The target was a PaaI family thioesterase from Burkholderiaceae.

Target sequence: MFELSCADLQAICRQVFPPLVQSLELEVTSANGGVVEVRMPITKYTARPDGVMSGQALCSLADTAMVLALTSAIGEFRPIATVDLRVTFMGAVRDTDAIATATVERVGASLAFVSMVVTSQEGRVAVRASATFAMPRESGAKEKAA

Starting minibinder: SMSIEELVKAVEEEAKKKGNEEMLEQLAQLVENERSGKVPKESAKRIARMYLRFVEKGWFFIQ

Predicted starting complex, target first:
């Protein structure tokens, strides 16, 4: 089983996600199997005029970072579908980059459970998220083939 | 070890065999991203190997 590097996960991020996610300018800064650290720079696309990171950007960061963590844990590219995403905004991320740590909690046969936290510069949790992902069976039933 | 060109050709052949049009689109994007420097060659080769395993397993992208 290959271990995916930060560079590999960064490349997957640039290759796989749509332009909206690309606009977040995400950087993968650490990858250790099922734990991935992602930085979202504060920019005019990620922050409101008052310098607070938007909830929409933080939700996109959460979903993306957790998919990257799951991909890192599996060690290969698989079809993954988000079943649910919960994001709790506990404090503002103001005038600074968001540092997200996504952690795979469990990988089952068809479902995976992943969490993420964004910490402030002071180390307090500003955003907490969790998600459930569905994964098809390895030899799974194909959709109709032509 | 296969070159990026050999990997891309293998993915293309298998995707066509399986009727996986979405993979053909992803592969074209990967080739462009490597050529433009958006994705480094070694990472592009890794992704191409992952794509090959993906199509060999008969998987399709989930919307």
């Amino acid at each position: 089983m290959f271990e995916l590097s930060c560079a590999d996960l960064q490349a997957i991020c640039r290759q796989v996600f749509p332009p909206l996610v690309q606009s977040l300018e995400l950087e993968v800064t650490s990858a250790n199997g099922g734990v991935v650290e992602v930085r979202m720079p504060i920019t005019k696309y990620t922050a409101r005029p008052d310098g607070v990171m938007s909830g929409q950007a933080l939700c996109s960061l959460a979903d993306t970072a957790m998919v990257l963590a799951l991909t890192s844990a599996i060690g290969e590219f698989r079809p993954i579908a988000t079943v649910d995403l919960r994001v709790t905004f506990m404090g503002a991320v103001r005038d600074t980059d968001a540092i997200a740590t996504a952690t795979v909690e469990r990988v089952g046969a068809s479902l995976a459970f992943v969490s993420m936290v964004v910490t402030s510069q002071e180390g307090r949790v500003a955003v907490r998220a969790s998600a459930t992902f569905a994964m098809p069976r390895e030899s799974g039933a194909k959709e109709k083939a032509a | 070890s296969m070159s990026i060109e050999e990997l891309v050709k293998a993915v293309e052949e298998e995707a066509k065999k399986k009727g996986n049009e979405e993979m053909l689109e992803q592969l074209a994007q990967l080739v462009e991203n490597e050529r433009s420097g958006k994705v480094p060659k070694e990472s592009a080769k890794r992704i191409a190997r992952m794509y090959l395993r993906f199509v060999e397993k008969g998987w399709f992208f989930i919307q």

Every structure and outcome below was computed, and none was measured in an assay.

## Design 1: K38D

K38D left predicted binding about the same. In this binder loop, lysine had rested against target R14 and met it through a backbone hydrogen bond. Aspartate replaced that bond with a salt bridge, while binder M50, Y51 and W59 each lost some packing. The favorable charge pairing may have been offset by those losses. The starting design remained the incumbent.

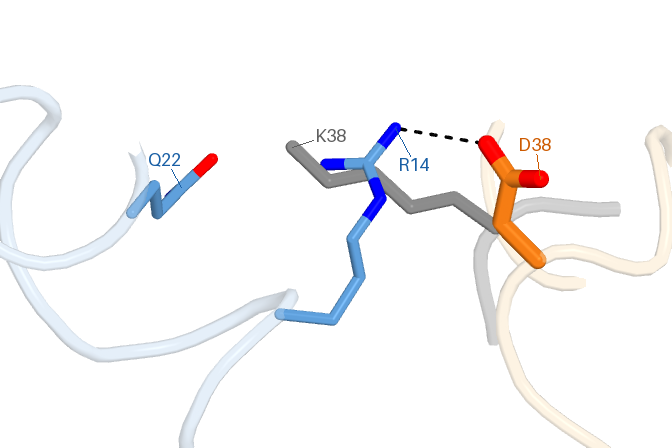
K38D near target R14 and Q22, with the old side chain gray, the new one orange and target residues blue. Here and below, any dashes link polar atoms that lie close in one sampled model; a bond that most other predictions lack is treated as absent in the text.

## Design 2: Y51M

With Y51M, in binder helix 3, the design was predicted to bind more weakly. Tyrosine had hydrogen-bonded to target Q15 and leaned on target F77. Methionine still touched Q15 but gave up both the bond and the F77 contact, suggesting that a flexible chain was a poor substitute for a ring here. The edit was dropped.

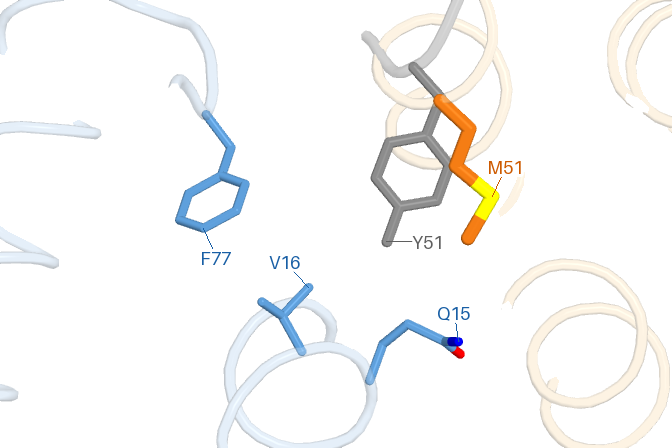
Y51M with target Q15, V16 and F77.

## Design 3: I47H

I47H gave a much poorer predicted binder and was discarded. Isoleucine, in helix 3, had nestled against target A11, I12 and Q15. Histidine kept A11 and I12 and exchanged Q15 for F77, while binder M50 lost target I12. The site stayed occupied, so the likely cost was placing a polar ring on a largely hydrophobic patch.

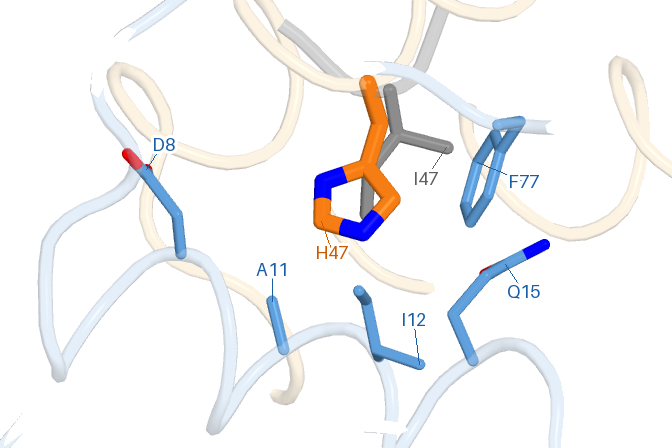
I47H among target D8, A11, I12, Q15 and F77.

## Design 4: Y51F

Y51F was predicted to strengthen binding, and this design became the incumbent. Removing the hydroxyl ended the hydrogen bond to target Q15, but the ring stayed against target F77. Binder I47 now reached F77 too, and binder I62 gained target I80, although binder L30 lost its backbone bond to Q15. Read alongside Y51M, this suggested that the ring was the valuable part of the tyrosine.

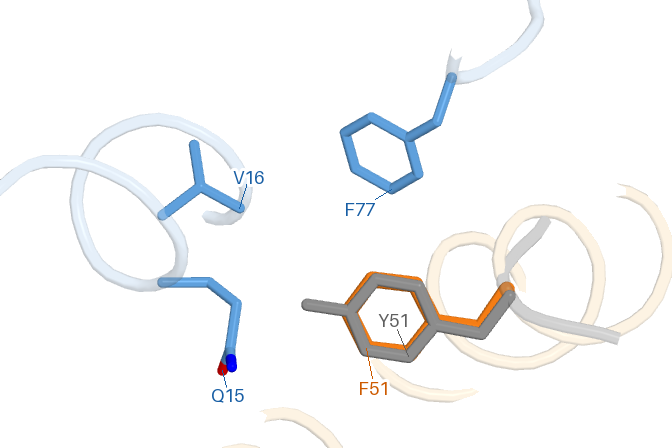
Y51F with target Q15, V16 and F77.

## Design 5: E22S

E22S was expected to reduce affinity sharply and was not kept. Neither glutamate nor serine at this helix 2 position held a lasting contact with the target, and the changes elsewhere were gains, such as binder R46 reaching target F2. The contacts did not explain the result.

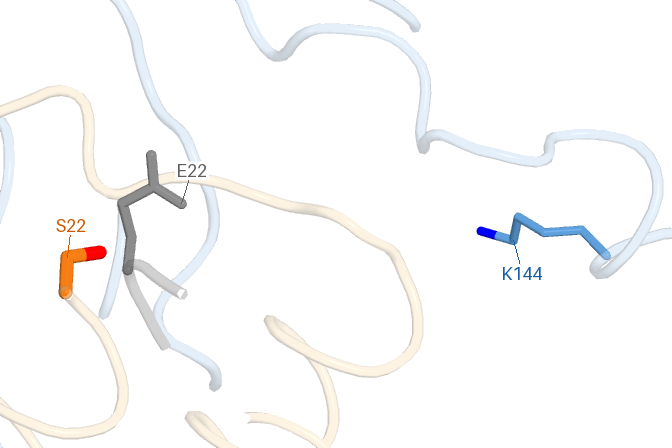
E22S with target K144.

## Design 6: Q63V

The modelled interface deteriorated greatly with Q63V, so the incumbent stood. The binder's C-terminal glutamine had no consistent partner, whereas valine found target F17. Meanwhile, binder I47 lost target F77 and gained Q15, and binder W59 traded target E138 for P136. The new hydrophobic contact may have come at the expense of a better fit elsewhere.

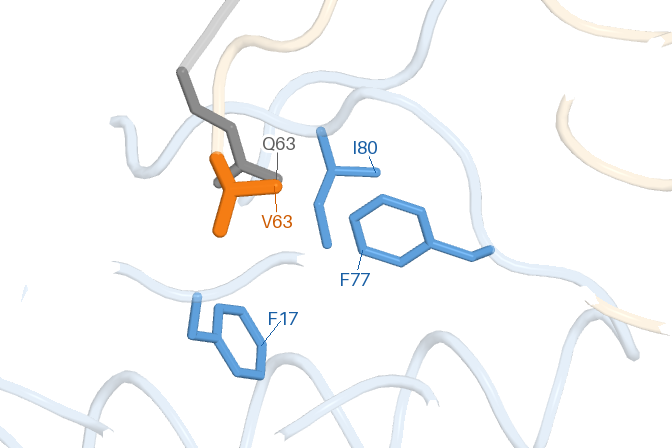
Q63V near target F17, F77 and I80.

## Design 7: F51V

F51V was predicted to bind far more weakly and was rejected. Phenylalanine had lain against target F77, but with valine the binder could not be placed reliably, leaving no new contacts to read. Valine is probably too short to stand in for the ring, consistent with both aromatic residues having outperformed methionine.

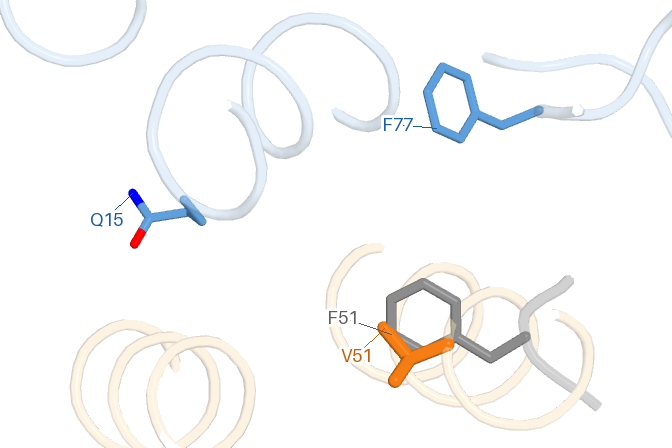
F51V with target Q15 and F77.

## Design 8: S43T

S43T, early in helix 3, was predicted to weaken binding substantially and was set aside. Serine had hydrogen-bonded to target D8, while threonine only grazed target A11. Binder Q26 also lost its hydrogen bonds to target Q15, and binder V39 lost A11. Threonine's branch close to the backbone may have disturbed how the binder sat on this target helix.

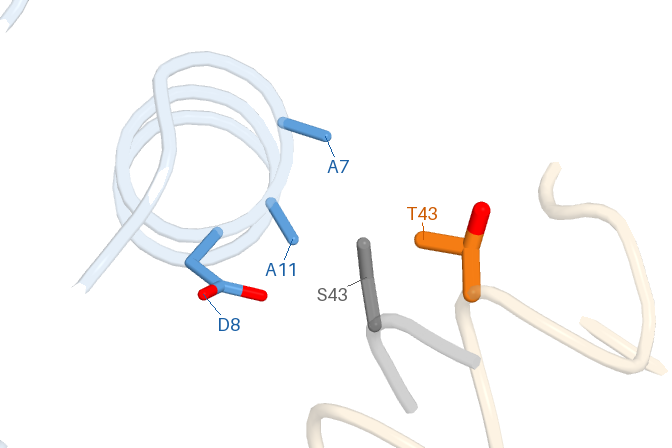
S43T beside target A7, D8 and A11.

## Design 9: Q26N

Q26N produced a far poorer predicted binder and was not carried forward. Glutamine, in helix 2, had engaged target Q15 through both backbone and side-chain hydrogen bonding. With asparagine, no trustworthy bound arrangement emerged. The amide was retained on a chain one carbon shorter, so reach probably mattered as well as chemistry.

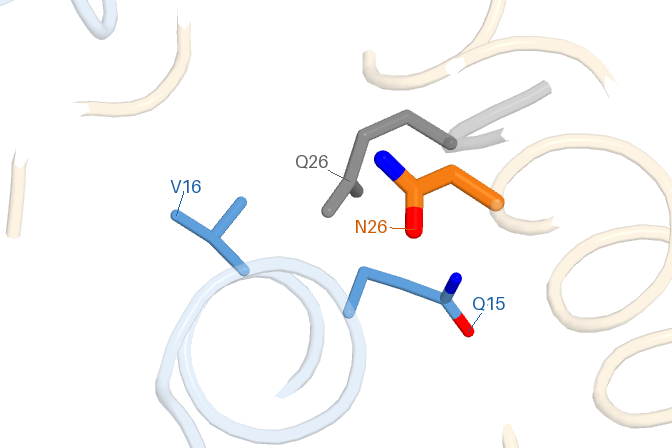
Q26N with target Q15 and V16.

## Design 10: R46K

R46K was expected to enhance affinity and joined Y51F in the incumbent. Arginine, in helix 3, had touched target L4 and D8 and formed a salt bridge with D8. Lysine kept the D8 interactions and, though no longer touching L4, added a hydrogen bond to the backbone of target E3. Binder R49 and M50 both gained target F2. The smaller charged group may have let the target's N-terminus settle closer.

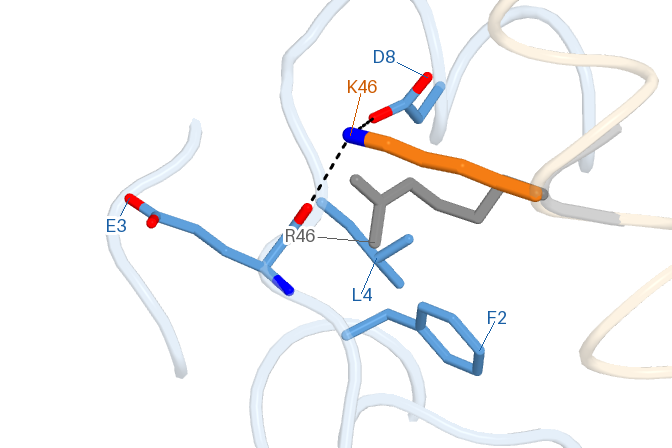
R46K with target F2, E3, L4 and D8.

## Design 11: K57R

K57R made no appreciable difference to predicted binding, and the incumbent was retained. Lysine, at the end of helix 3, had only brushed target E76, whereas arginine formed a salt bridge with it. As with K38D, a new charge pair brought no clear benefit, perhaps because water competes well for charges at an interface's edge.

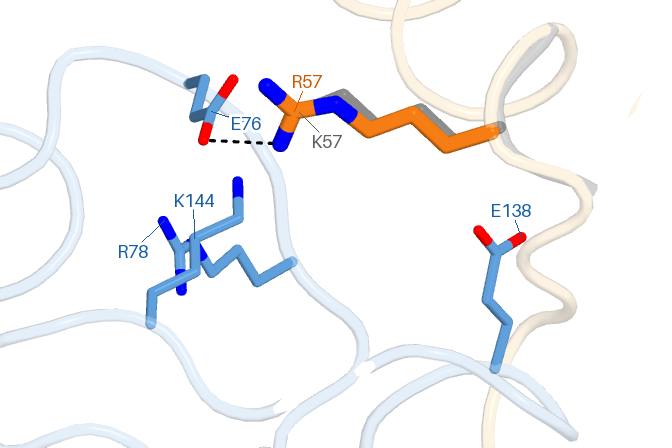
K57R near target E76, R78, E138 and K144.

## Design 12: K46I

K46I was expected to reduce affinity severely and was dropped. Isoleucine still touched target D8 but could reproduce neither lysine's salt bridge to it nor the hydrogen bond to the target E3 backbone. Binder M50 also lost target F2, and binder F51 lost target F77. With both arginine and lysine faring better, this position appeared to need a positive charge.

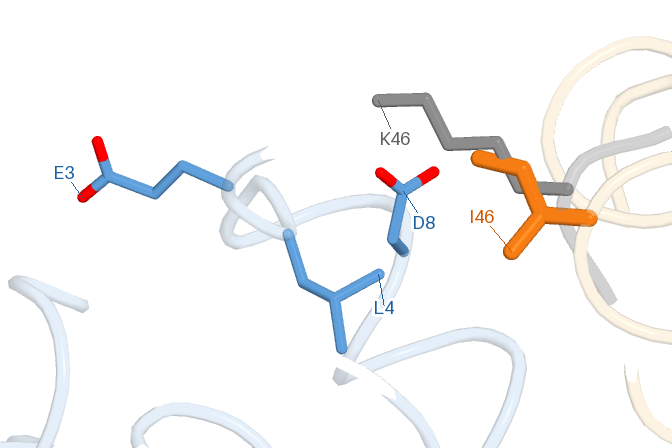
K46I with target E3, L4 and D8.

## Design 13: I47Q

With I47Q, the design was predicted to bind much more weakly, leaving the incumbent in place. Isoleucine had bridged target A11, I12 and F77, and the glutamine variant could not be docked with any certainty. As with histidine, the likely problem was a polar group facing a nonpolar surface that offered it little hydrogen bonding.

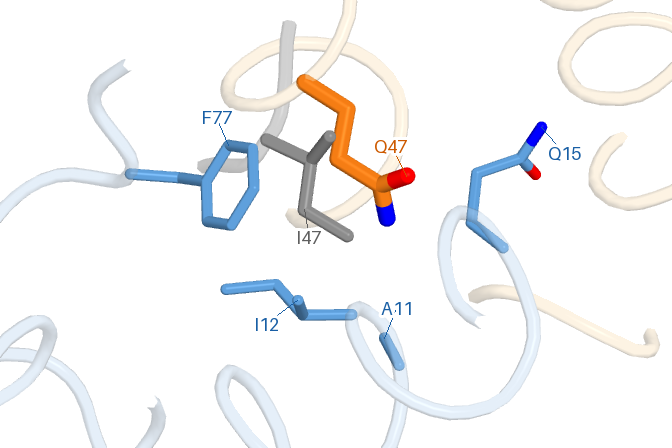
I47Q among target A11, I12, Q15 and F77.

## Design 14: M50W

The modelled interface deteriorated with M50W, which was not adopted. Methionine, in helix 3, had spanned target F2, L4, E76 and F77. Tryptophan exchanged F2 for I12 and kept the rest, but binder R49 also lost F2 and binder F51 lost F77. The rigid, bulky ring may have crowded a site that methionine could mold itself to.

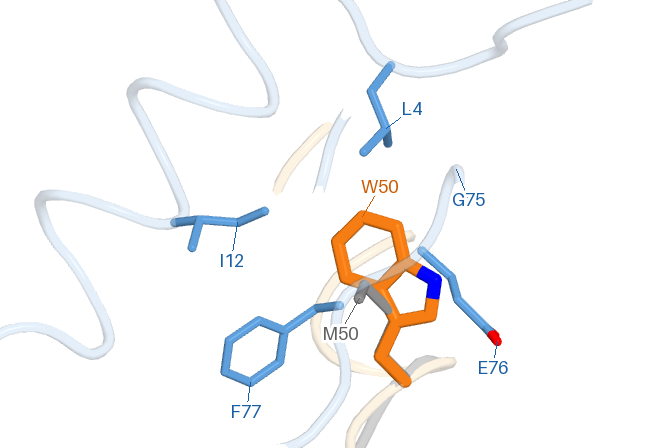
M50W with target L4, I12, G75, E76 and F77, the old binder overlaid on the new pose.

## Design 15: Q26F

Q26F was predicted to weaken binding greatly and was discarded. Glutamine's hydrogen bonds to target Q15 gave way to a glancing contact. Binder R49 and M50 lost target F2, and M50 also lost L4, despite gains around binder W59 and F61. Asparagine had offered the amide without the reach, and phenylalanine offered bulk without the amide, so both features seemed necessary.

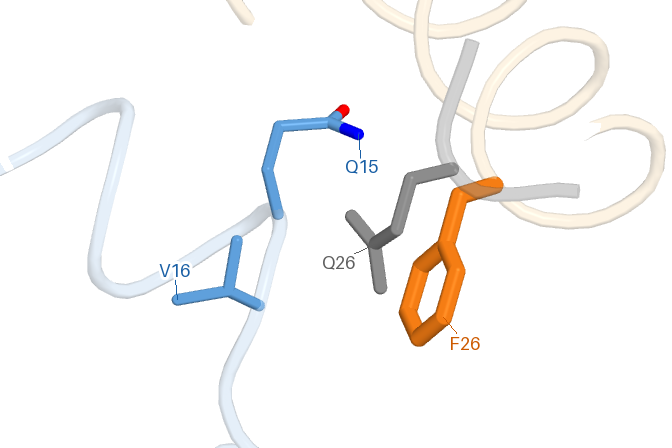
Q26F with target Q15 and V16.

## Design 16: S43Q

Predicted binding was essentially unchanged by S43Q, and serine stayed. Glutamine preserved the hydrogen bond to target D8 and added packing against target A7, D8 and A11. The extra contact brought no clear gain, but it suggested that size alone had not been threonine's problem.

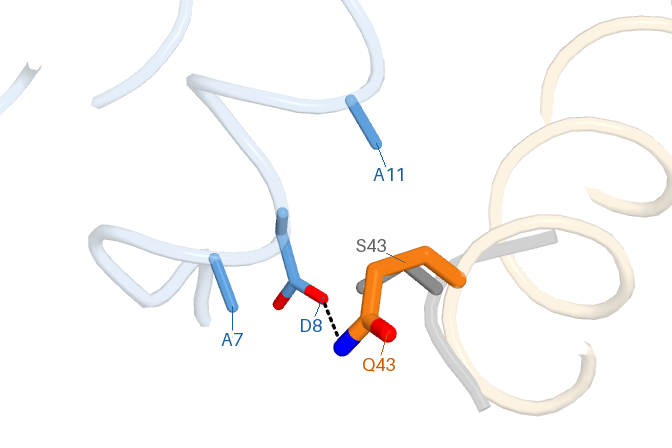
S43Q beside target A7, D8 and A11.

## Design 17: Q26K and G58S

Together, Q26K and G58S gave a much poorer predicted binder, and neither was kept. Lysine only skimmed target Q15 and V16, without glutamine's hydrogen bonds. In the binder's C-terminal loop, glycine's faint contact with target K142 disappeared with serine. Binder F51 also lost target F77. The result fitted the earlier losses at position 26, but the two edits could not be separated.

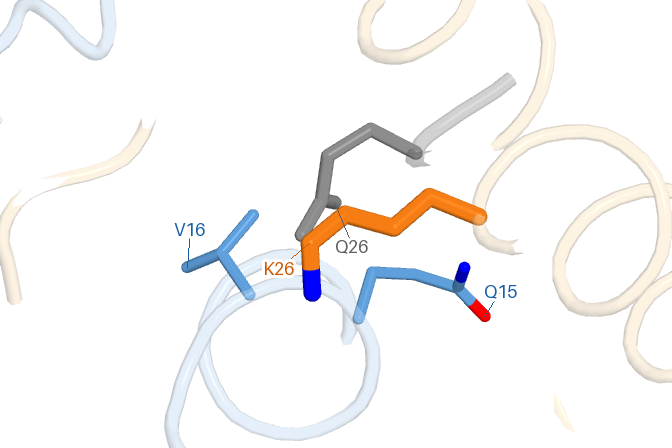
Q26K with target Q15 and V16.

## Design 18: Q29E and L30I

The helix 2 pair Q29E and L30I was predicted to bind far more weakly and was rejected. Glutamate lost glutamine's light contact with target Q15, while isoleucine touched Q15 as leucine had. The binder shifted on the target, its Q26 leaving Q15 to bond with the target V16 backbone and its V39 moving from target A11 to Q15. That disruption was a plausible cause, though neither edit could be singled out.

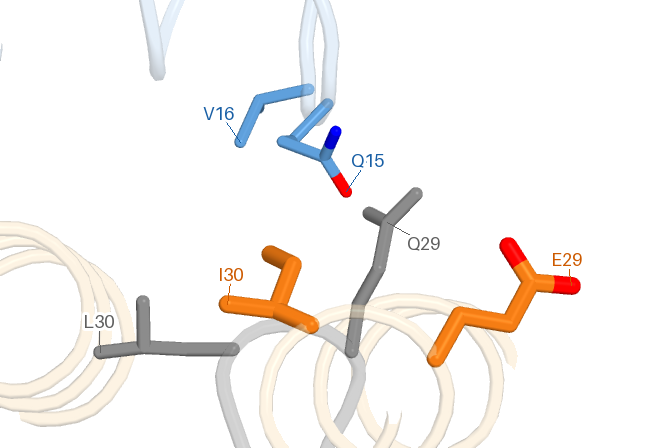
L30I and Q29E with target Q15 and V16.

## Design 19: V39I and S43P

With V39I and S43P, the modelled interface improved, and both edits entered the incumbent. In the loop before helix 3, valine had touched target A11, and the larger isoleucine extended to R14 and Q15 as well. Proline gave up serine's hydrogen bond to target D8 and rested against target A7, so that bond was apparently dispensable. Proline is often well accommodated in a helix's first turn, but neither edit was tested alone, and the credit belonged to the pair.

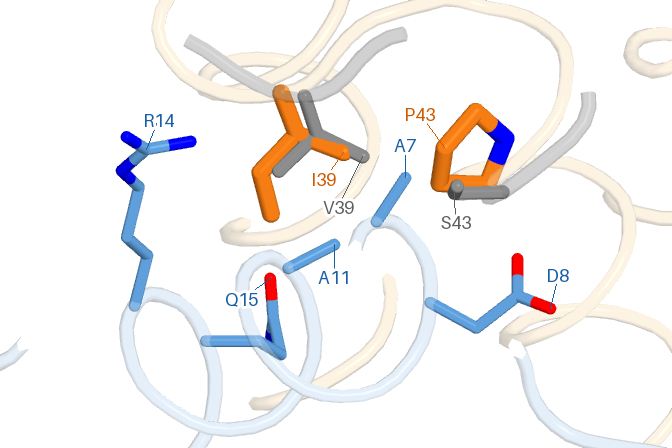
V39I and S43P along target A7, D8, A11, R14 and Q15.

## Final design

The best design overall was design 19, carrying V39I, S43P, R46K and Y51F. It was predicted to bind much more tightly than the starting design, and its interface was modelled with confidence.

Final sequence: SMSIEELVKAVEEEAKKKGNEEMLEQLAQLVENERSGKIPKEPAKKIARMFLRFVEKGWFFIQ

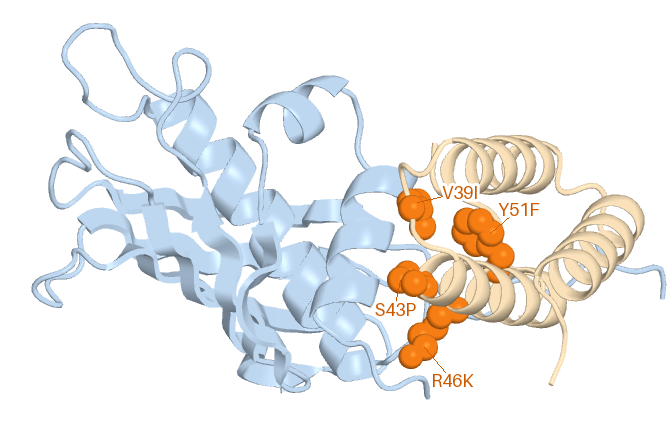
The whole final complex, with the target pale blue, the binder pale orange and side chains that differ from the start as orange spheres.

## What this target wants

The predictions favored a hydrophobic center on binder helix 3, facing target L4, A11, I12 and F77. This meant aliphatic isoleucine at 47, flexible methionine at 50 and an aromatic ring at 51, preferably phenylalanine. Binder F54, W59 and I62 extended the contact along the target's stretch from E76 to A81, and binder R53 paired with target E76, though none of these was varied.

Two polar anchors were favored around that center. One was glutamine at binder position 26, hydrogen-bonded to target Q15 with support from binder Q29 and N33. The other was a positive residue at 46 for target D8, ideally lysine, which also reached the target E3 backbone. Isoleucine at 39 with proline at 43 suited the target helix from A7 to Q15.

The predictions disfavored polar residues at binder position 47, tryptophan at 50, the nonaromatic replacements tried at 51, isoleucine at 46, threonine at 43 and every replacement tried at 26. New salt bridges from 38 or 57 offered no clear gain. Even positions without a lasting target contact called for caution, since E22S and Q63V each caused a large predicted loss.